# Remodelling a minibinder against complement component 1 Q subcomponent-binding protein

The surface covered by this 71-residue minibinder was strongly acidic: long loops rich in glutamate and aspartate ran beside several helices, with proline, leucine and aromatic side chains scattered among the charges. It belonged to the mitochondrial complement component 1 Q subcomponent-binding protein of Chlorocebus aethiops.

Target sequence: CGLLHTEGDKAFVDFLNDEIKEERKIQKHKTLPKMSGGWELELNGTEAKLMRKVAGEKITVTFNINNSIPPTFDGEEEPTQGQKVEEQEPELTSTPNFVVEVIKNDDGKKALVLDCHYPEDEVGQEDEAESDIFSIREVSFQSSGESEWKDTNYTLNTDSLDWALYDHLMDFLADRGVDNTFADELVELSTALEHQEYISFLEDLKSFVKSQ

Starting binder: QEPRGRNGLTQSERAKKKEKRKEKRAKREERLREIIKNGSPKARLIAIMYLYGRYMSFQALRAIQRLIRKL

Predicted starting complex, target first:
């Protein structure tokens, strides 16, 4: 074959150029949104870690934008100022599941690990925690420094957990900076990260098709 | 009297609020279905996002958003 690129390849590159241009035009953040509360961000591809030290405790929040869920377009709230819902495109956000790891000064070997998520259906939430933006799903103790959650450690599931215990766990997180403000900011960060990764993927795809 | 939860509501007040939300949701969904049947192409796609978006993948929603922007 004497041709390095097909006519389809050329059309594909032209399409990708147009798509990249459109995505950069609507990109909301030139720089990543900052988390309030002194969090340090570490990125490894699609995985993000937010790290904070408070009173000698180390708190790490880990999420992966590949595991993000679509937003809920709940009809409970009326459009503001009389806007018709059919005339306003809903905002597409990236809402991640996230894992909180808390390591204490006294024992750096044991970590309290809390698996958290954003509820998918606000209208379906009927409990007293309707104002909570995120929920704890599972809690366990794991060895710090291990890369995987061990299935052999006891895992506390919150589905029907005593409400007082659940409320204390939520307060525990809030006292350490993982509260509603954090959860709102995390969605903004996750949305910016996902969009950056999508644009980067389109650029990589374009380069790949163009390569010889 | 009836105890109040973290949100400041009694069980009785929550039940009333829940019922009102169900009514609002049903009316909104009926409106969205009507737009899907009879609306402009752009309005139909937006209504699909609102009515069915929570059941779609993020990539499907992105694809719909791209179509909306072309209209």
């Amino acid at each position: 074959c004497g041709l390095l690129h097909t006519e389809g390849d050329k059309a594909f590159v032209d399409f990708l150029n147009d798509e990249i241009k459109e995505e950069r035009k609507i990109q909301k953040h030139k720089t990543l949104p900052k988390m309030s509360g002194g969090w340090e961000l570490e990125l490894n591809g699609t995985e993000a870690k937010l790290m904070r030290k408070v009173a000698g405790e180390k708190i790490t929040v880990t999420f992966n934008i590949n595991n993000s869920i679509p937003p809920t377009f709940d009809g409970e709230e009326e459009p503001t100022q009389g806007q018709k819902v059919e005339e306003q495109e809903p905002e597409l956000t990236s809402t991640p599941n996230f894992v909180v790891e808390v390591i204490k000064n006294d024992d750096g070997k044991k970590a309290l690990v809390l698996d958290c998520h954003y509820p998918e259906d606000e209208v379906g939430q009927e409990d007293e925690a309707e104002s909570d933006i995120f929920s704890i799903r599972e809690v366990s103790f794991q060895s710090s420094g291990e890369s995987e959650w061990k299935d052999t450690n006891y895992t506390l599931n919150t589905d029907s957990l005593d409400w007082a215990l659940y409320d204390h766990l939520m307060d525990f997180l809030a006292d350490r900076g993982v509260d509603n403000t954090f959860a709102d900011e995390l969605v903004e960060l996750s949305t910016a990260l996902e969009h950056q990764e999508y644009i980067s993927f389109l650029e990589d795809l374009k380069s790949f098709v163009k390569s010889q | 009297q009836e105890p109040r939860g973290r949100n400041g509501l009694t069980q009785s007040e929550r039940a009333k609020k829940k019922e009102k939300r169900k009514e609002k949701r049903a009316k909104r969904e009926e409106r969205l279905r009507e737009i899907i049947k009879n609306g402009s192409p752009k309005a139909r796609l937006i209504a699909i996002m609102y009515l069915y978006g929570r059941y779609m993948s993020f990539q499907a929603l992105r694809a719909i958003q791209r179509l909306i922007r072309k209209l």

All structures and outcomes below were model predictions, and none was checked by experiment. A script chose the replacements and applied them to the template, meaning the best version of the three-helix binder so far.

## R14Y, R54L and Q65H

This mutant left the modelled interaction about as strong as before. In binder helix 3, Q65 had hydrogen-bonded to target E89 and packed against E89 and L92, whereas histidine only grazed them. Binder R14 and R54 had been marginal contacts. New interactions, including a hydrogen bond from binder R21 to target Q125, may have offset the losses. The starting design remained the template.

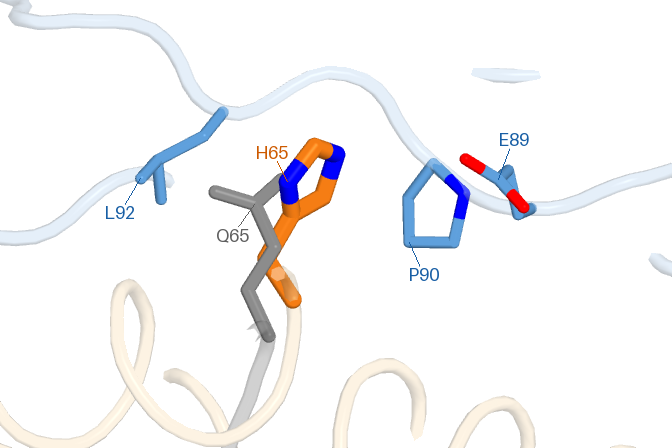
Q65H, with the old side chain in gray, the new one in orange and target E89, P90 and L92 in blue. Dashes in these pictures mark polar contacts in a single prediction; some don't hold up in repeat predictions, and the text doesn't count them.

## N7S

N7S made no appreciable difference to predicted stability. The asparagine, in the binder's N-terminal loop, had only brushed target E130, so there was probably little to lose, although the serine could not be placed reliably.

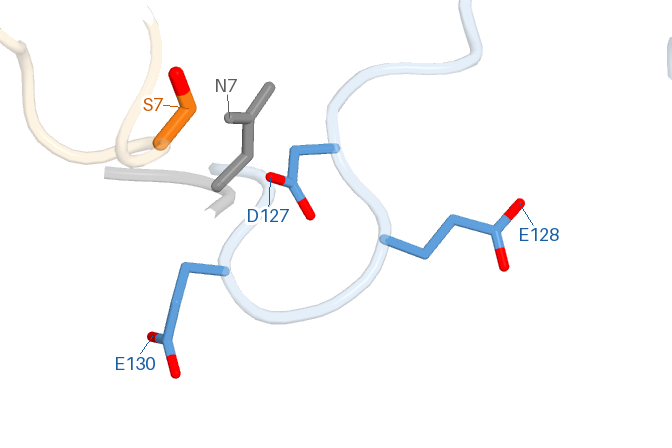
N7S beside target D127, E128 and E130.

## R6K, N7Y and I68Y

Together, these replacements were predicted to destabilize the complex. Binder R6 had formed salt bridges from the loop to target D132 and D167, while binder N7 and I68 had hardly touched anything. Lysine keeps the charge but lacks arginine's broad hydrogen-bonding group, which made R6K a plausible cause. The mutant's geometry was too uncertain to confirm this.

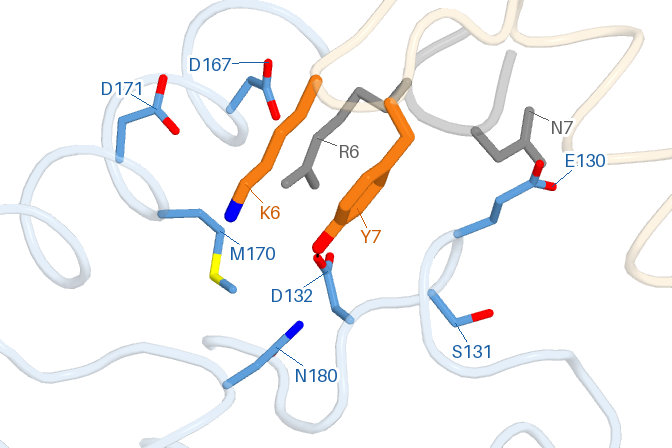
R6K and N7Y near target E130, D132, D167 and D171.

## K18Y, I35R and R62M

The modelled interaction held roughly steady in this mutant. Binder K18 and I35, in helix 1, had lacked consistent partners, but R62 had formed a salt bridge with target E194 and leaned on Y198. Methionine cannot form that bridge, which suggested it was dispensable, though no dependable pose emerged.

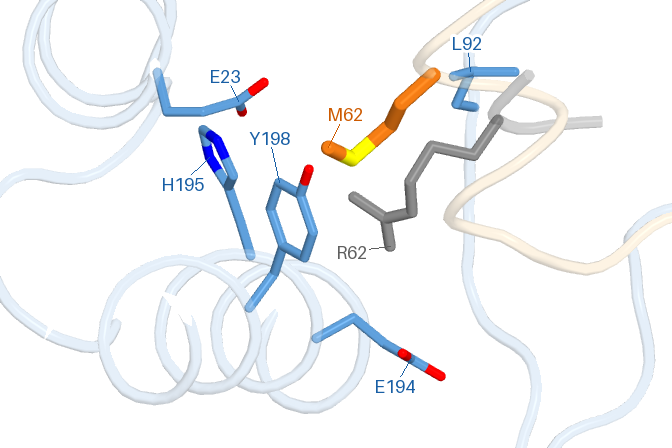
R62M among target E23, E194, H195 and Y198.

## R14D, R21Q and G53F

With these replacements, the modelled interaction got weaker. Binder R14 and R21 had skimmed the acidic loop around target D127 and E130, and binder G53 had lain close to target P70, P71 and F73. Lost positive charge or crowding by phenylalanine could have been responsible, but the new contacts were unresolved.

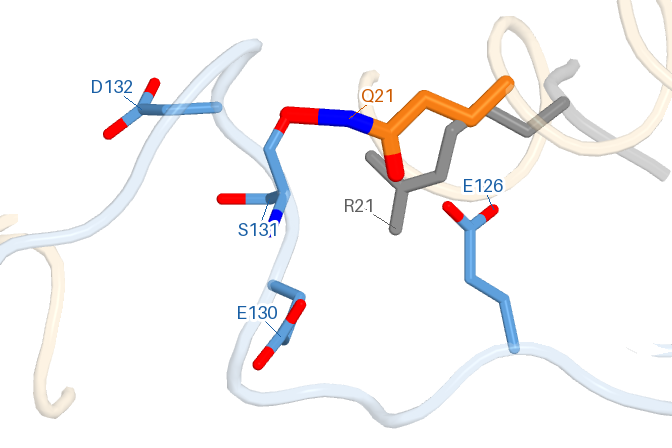
R21Q near target E126, E130 and D132, with the old binder overlaid on the new pose.

## N7G

N7G was predicted to neither stabilize nor destabilize the complex. Like asparagine, glycine made only glancing contact around target E130. Binder Q11 gained packing on target W163 while helix 3 lost some packing of its own.

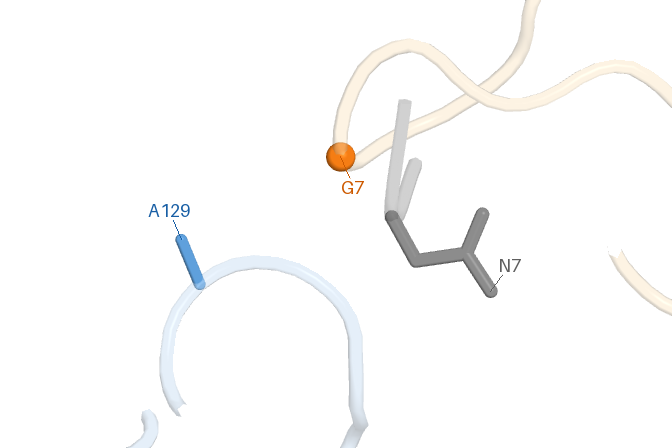
N7G beside target A129, with the old binder overlaid on the new pose.

## I35R, A43R and M56W

Predicted stability stayed about the same for this mutant. Binder R35 reached target E76, E78 and E87 through salt bridges, and position 43 traded packing on target E86 for a bridge to E87. Binder W56, like methionine, only grazed target P70. The pose also shifted, costing the salt bridge from binder R6 to target D167, so the new ion pairs may simply have compensated for old contacts.

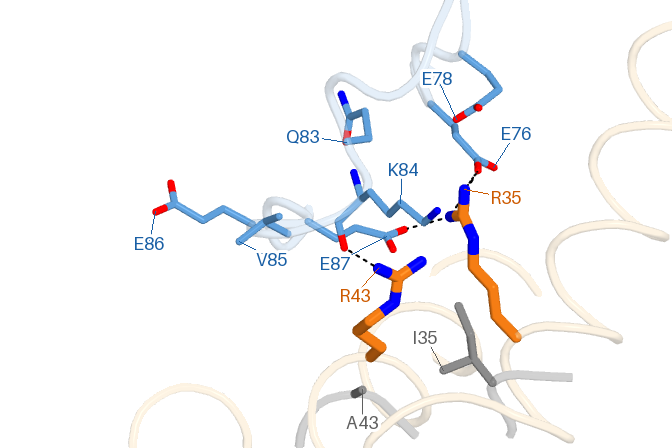
I35R and A43R with target E76, E78, K84 and E87.

## R6K, R14Y and F58Y

This combination weakened the modelled interaction. Binder F58, in helix 3, had packed against target T93, S94 and E194, where an added hydroxyl might have fitted poorly. R6K had now appeared in another losing mutant, hinting that the arginine mattered, but neither idea could be checked without a reliable pose.

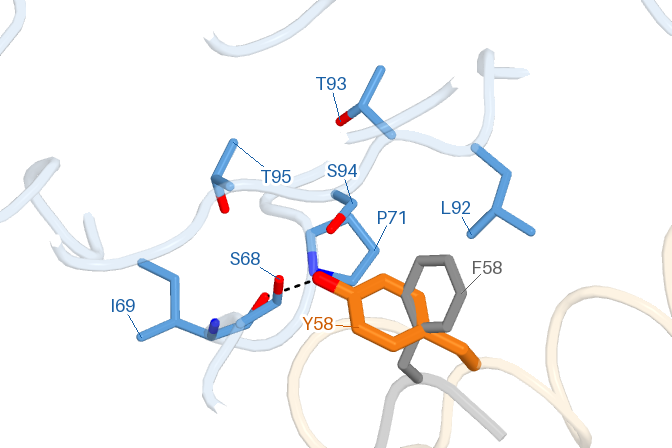
F58Y among target S68, I69, T93 and S94.

## G5R

G5R had essentially no effect on the modelled interaction. This loop glycine had no regular partner, and the arginine's placement was uncertain. Extra positive charge alone was apparently not enough here.

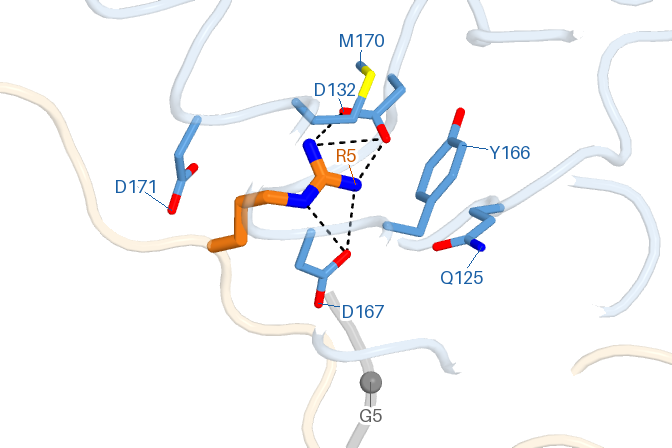
G5R near target D132, D167 and D171, with the old binder overlaid on the new pose.

## R25V, Y50N and R62N

The complex was predicted to be less stable with these replacements. They removed the binder arginines that had paired with target D121 and E194, along with the helix 2 ring that had rested on target F73 and P90. Shorter, neutral side chains probably could not maintain those contacts, although their positions were unclear.

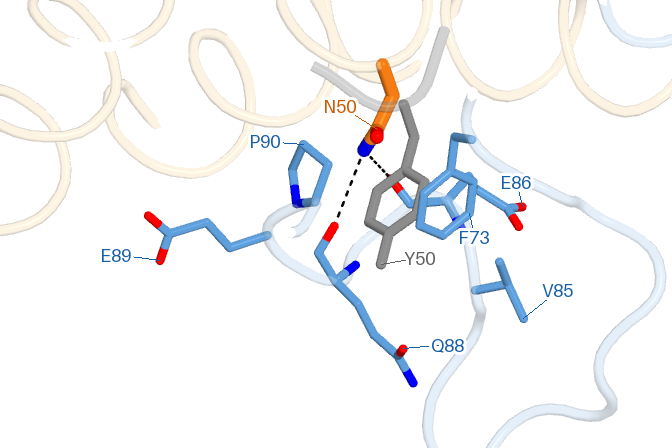
Y50N beside target F73, Q88 and P90.

## M49I

M49I left predicted stability much as it was. Isoleucine packed from helix 2 against target F73 and P90 just as methionine had, suggesting that either hydrophobic shape suited this patch.

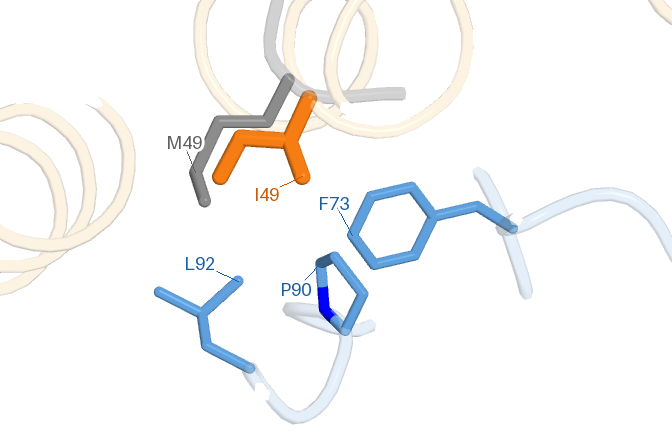
M49I with target F73, P90 and L92.

## G5K, R25V and R66H

The modelled interaction got slightly weaker in this mutant. Binder R66, in helix 3, had formed salt bridges with target E19 and E23, which a shorter, mostly neutral histidine would struggle to keep. R25V again removed the partner of target D121. Either loss could have mattered, and the structure was too uncertain to decide. The template was still the starting design.

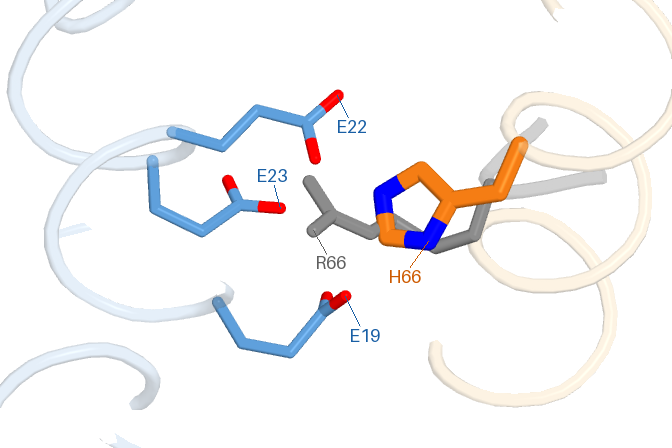
R66H beside target E19, E22 and E23.

## N7L, K24R and Y50K

These replacements were predicted to stabilize the complex. Binder L7 packed on target E130, which asparagine had only brushed, and position 24 moved its light contact from target E76 to G124, Q125 and E126. Binder K50 kept tyrosine's packing on target F73 and P90, presumably using its hydrocarbon stem while bringing positive charge into acidic surroundings. Binder R14 also gained a salt bridge to target D167. No single replacement could be credited, and all three entered the template.

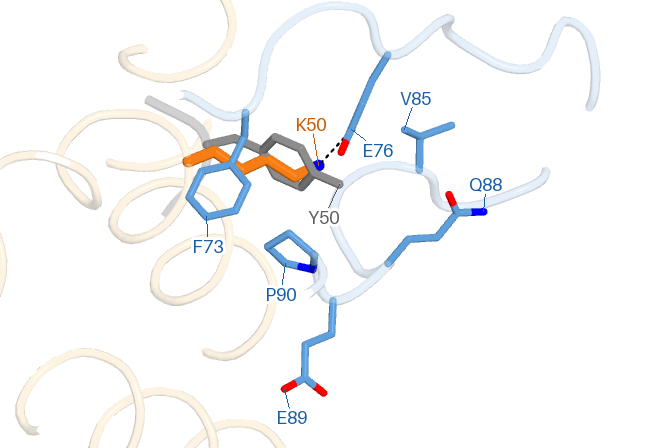
Y50K with target F73, E76 and P90.

## F58K, R62H and Q65M

This helix 3 mutant roughly matched the new template in predicted stability. Binder K58 gave up phenylalanine's broad loop packing but hydrogen-bonded to target N66. Binder H62 held target E194 by a hydrogen bond instead of a salt bridge, and binder M65 packed on target P90 and L92 without glutamine's bond to E89. The exchanges seemed to balance, and none was kept.

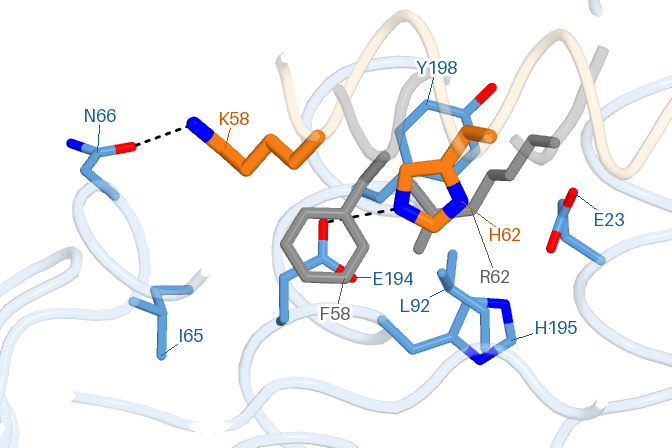
F58K and R62H near target N66, L92, E194 and Y198.

## Q59P

With Q59P alone, the modelled interaction got stronger. Glutamine had scarcely reached target Y198, whereas proline packed against it. Proline is often tolerated near the beginning of a helix, as here in helix 3, and its ring sits well on aromatic faces, which may explain the gain. Nearby, binder R62 shifted its packing from target Y198 to I26 and H195. Q59P joined the template.

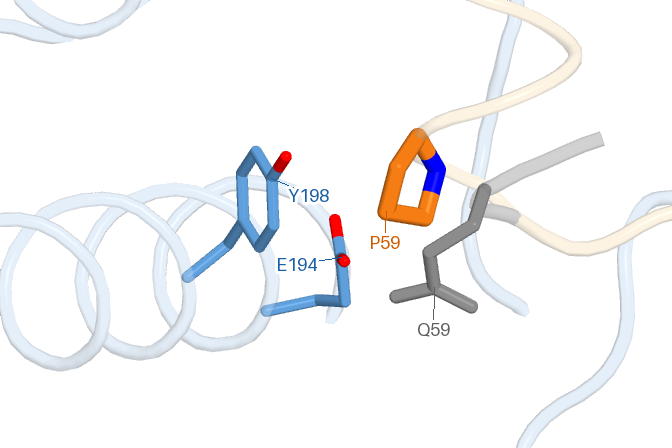
Q59P beside target E194 and Y198.

## L7N, R25K and G53A

This set was predicted to stabilize the complex slightly. Binder A53, in helix 2, packed on target P71 and F73, where glycine had only grazed P70, so its methyl group may have filled a small gap. Binder position 25 switched its salt bridge from target D121 to D74. The restored binder N7 had no lasting contact, suggesting that leucine had not been essential. The contributions were not separated, and the whole mutant became the template.

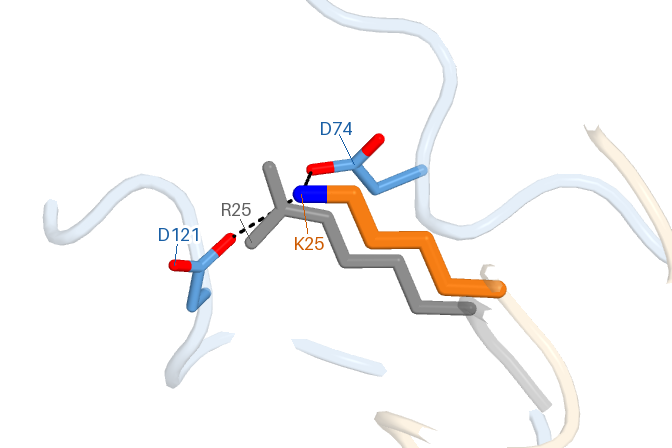
R25K with target D74 and D121.

## E29Y, S40R and F58I

The modelled interaction got weaker with this trio. Binder Y29 replaced a like-charge approach to target D74 with a hydrogen bond. Binder R40 turned serine's hydrogen bond to target E87 into a salt bridge, but sat near the target's positive K84. Binder I58 lost phenylalanine's packing on target S68 and I69, and binder R31 let go of target E78 and P79. These costs may have outweighed the gains, and the template stayed as it was.

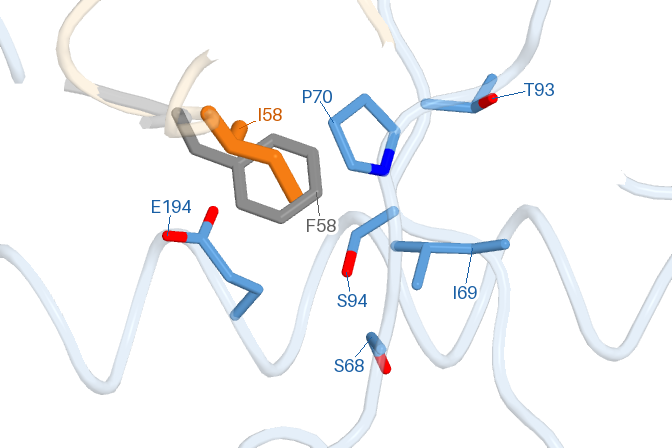
F58I among target S68, I69, P70, S94 and E194.

## F58L

By itself, F58L left the modelled interaction about unchanged. Leucine kept the packing on target S94 and E194, and touched T93 in place of S68, I69 and P70. An aromatic ring thus seemed unnecessary, and losing S68 and I69 was unlikely to explain the previous mutant alone. The template retained phenylalanine.

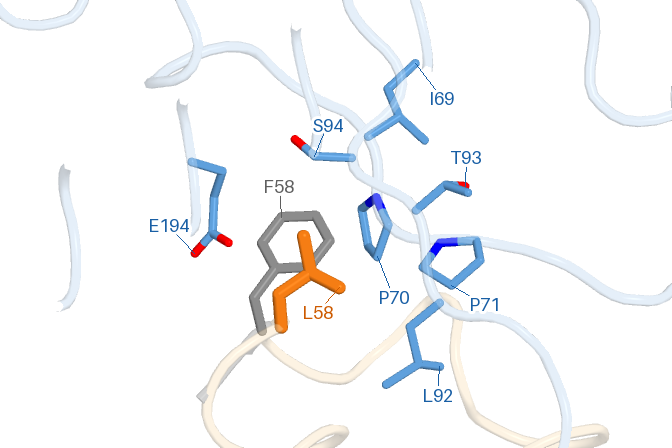
F58L among target P70, T93, S94 and E194.

## S40G

S40G produced no clear change in predicted stability and was not kept. The serine, in the loop before binder helix 2, had hydrogen-bonded to target E87, while glycine found no consistent partner. That bond may have been worth little, or been offset by a new salt bridge from binder K17 to target E126.

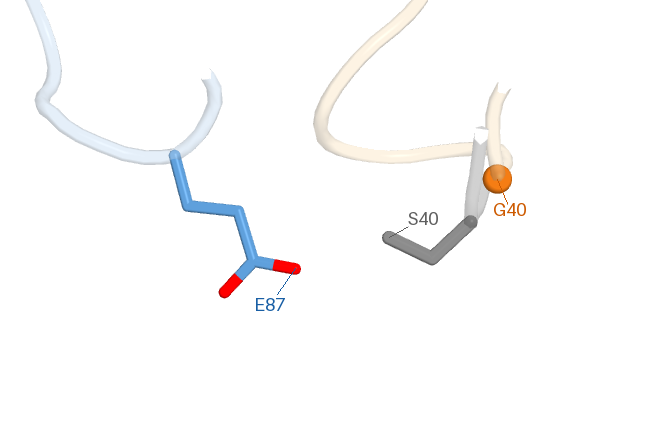
S40G beside target E87.

## The resulting design

The best design came from the L7N, R25K and G53A mutant. It differed from the start by K24R, R25K, Y50K, G53A and Q59P. Its modelled interaction was far stronger than the starting binder's, although confidence in the interface was only moderate.

Final binder: QEPRGRNGLTQSERAKKKEKRKERKAKREERLREIIKNGSPKARLIAIMKLYARYMSFPALRAIQRLIRKL

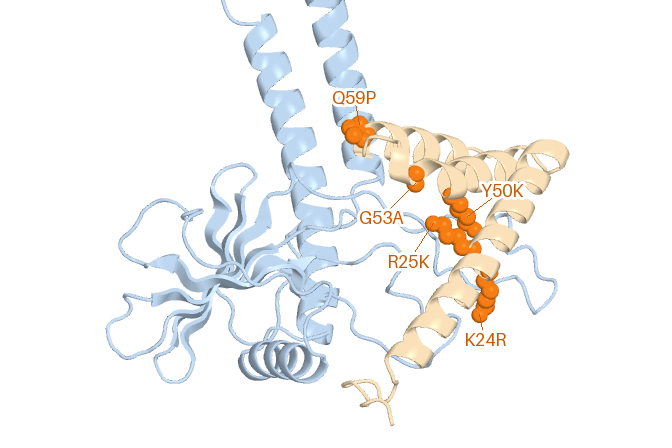
The final complex, with the target in pale blue, the binder in pale orange and side chains that differ from the start as orange spheres.

## What this target wanted

The predictions favored long, positive side chains positioned against particular acidic groups. Binder R6 paired with target D132 and D171, binder R24 with target E126 and D127, and binder K25 with target D74. In helix 3, binder R62, R66 and R69 engaged the region of target E23, E89 and E194. Binder K50 combined both kinds of contact seen here, bridging to target E76 while packing on F73 and P90.

They also favored compact nonpolar contacts. Binder P59 against target Y198 was the only gain traced to a single replacement, while binder A53 against target P71 and F73 arrived as part of a slight improvement. Binder position 49 accepted methionine or isoleucine, and position 58 phenylalanine or leucine. Positions 7, 62 and 65 also tolerated some change.

The predictions disfavored mutants containing R6K or R25V, and the one that combined lost helix 1 charge with a bulky residue at position 53, though each warning came from grouped replacements. Extra arginines at binder positions 5, 35, 40 and 43 appeared in no improved mutant, even where they formed salt bridges, so a new ion pair had to be judged together with the contacts lost around it.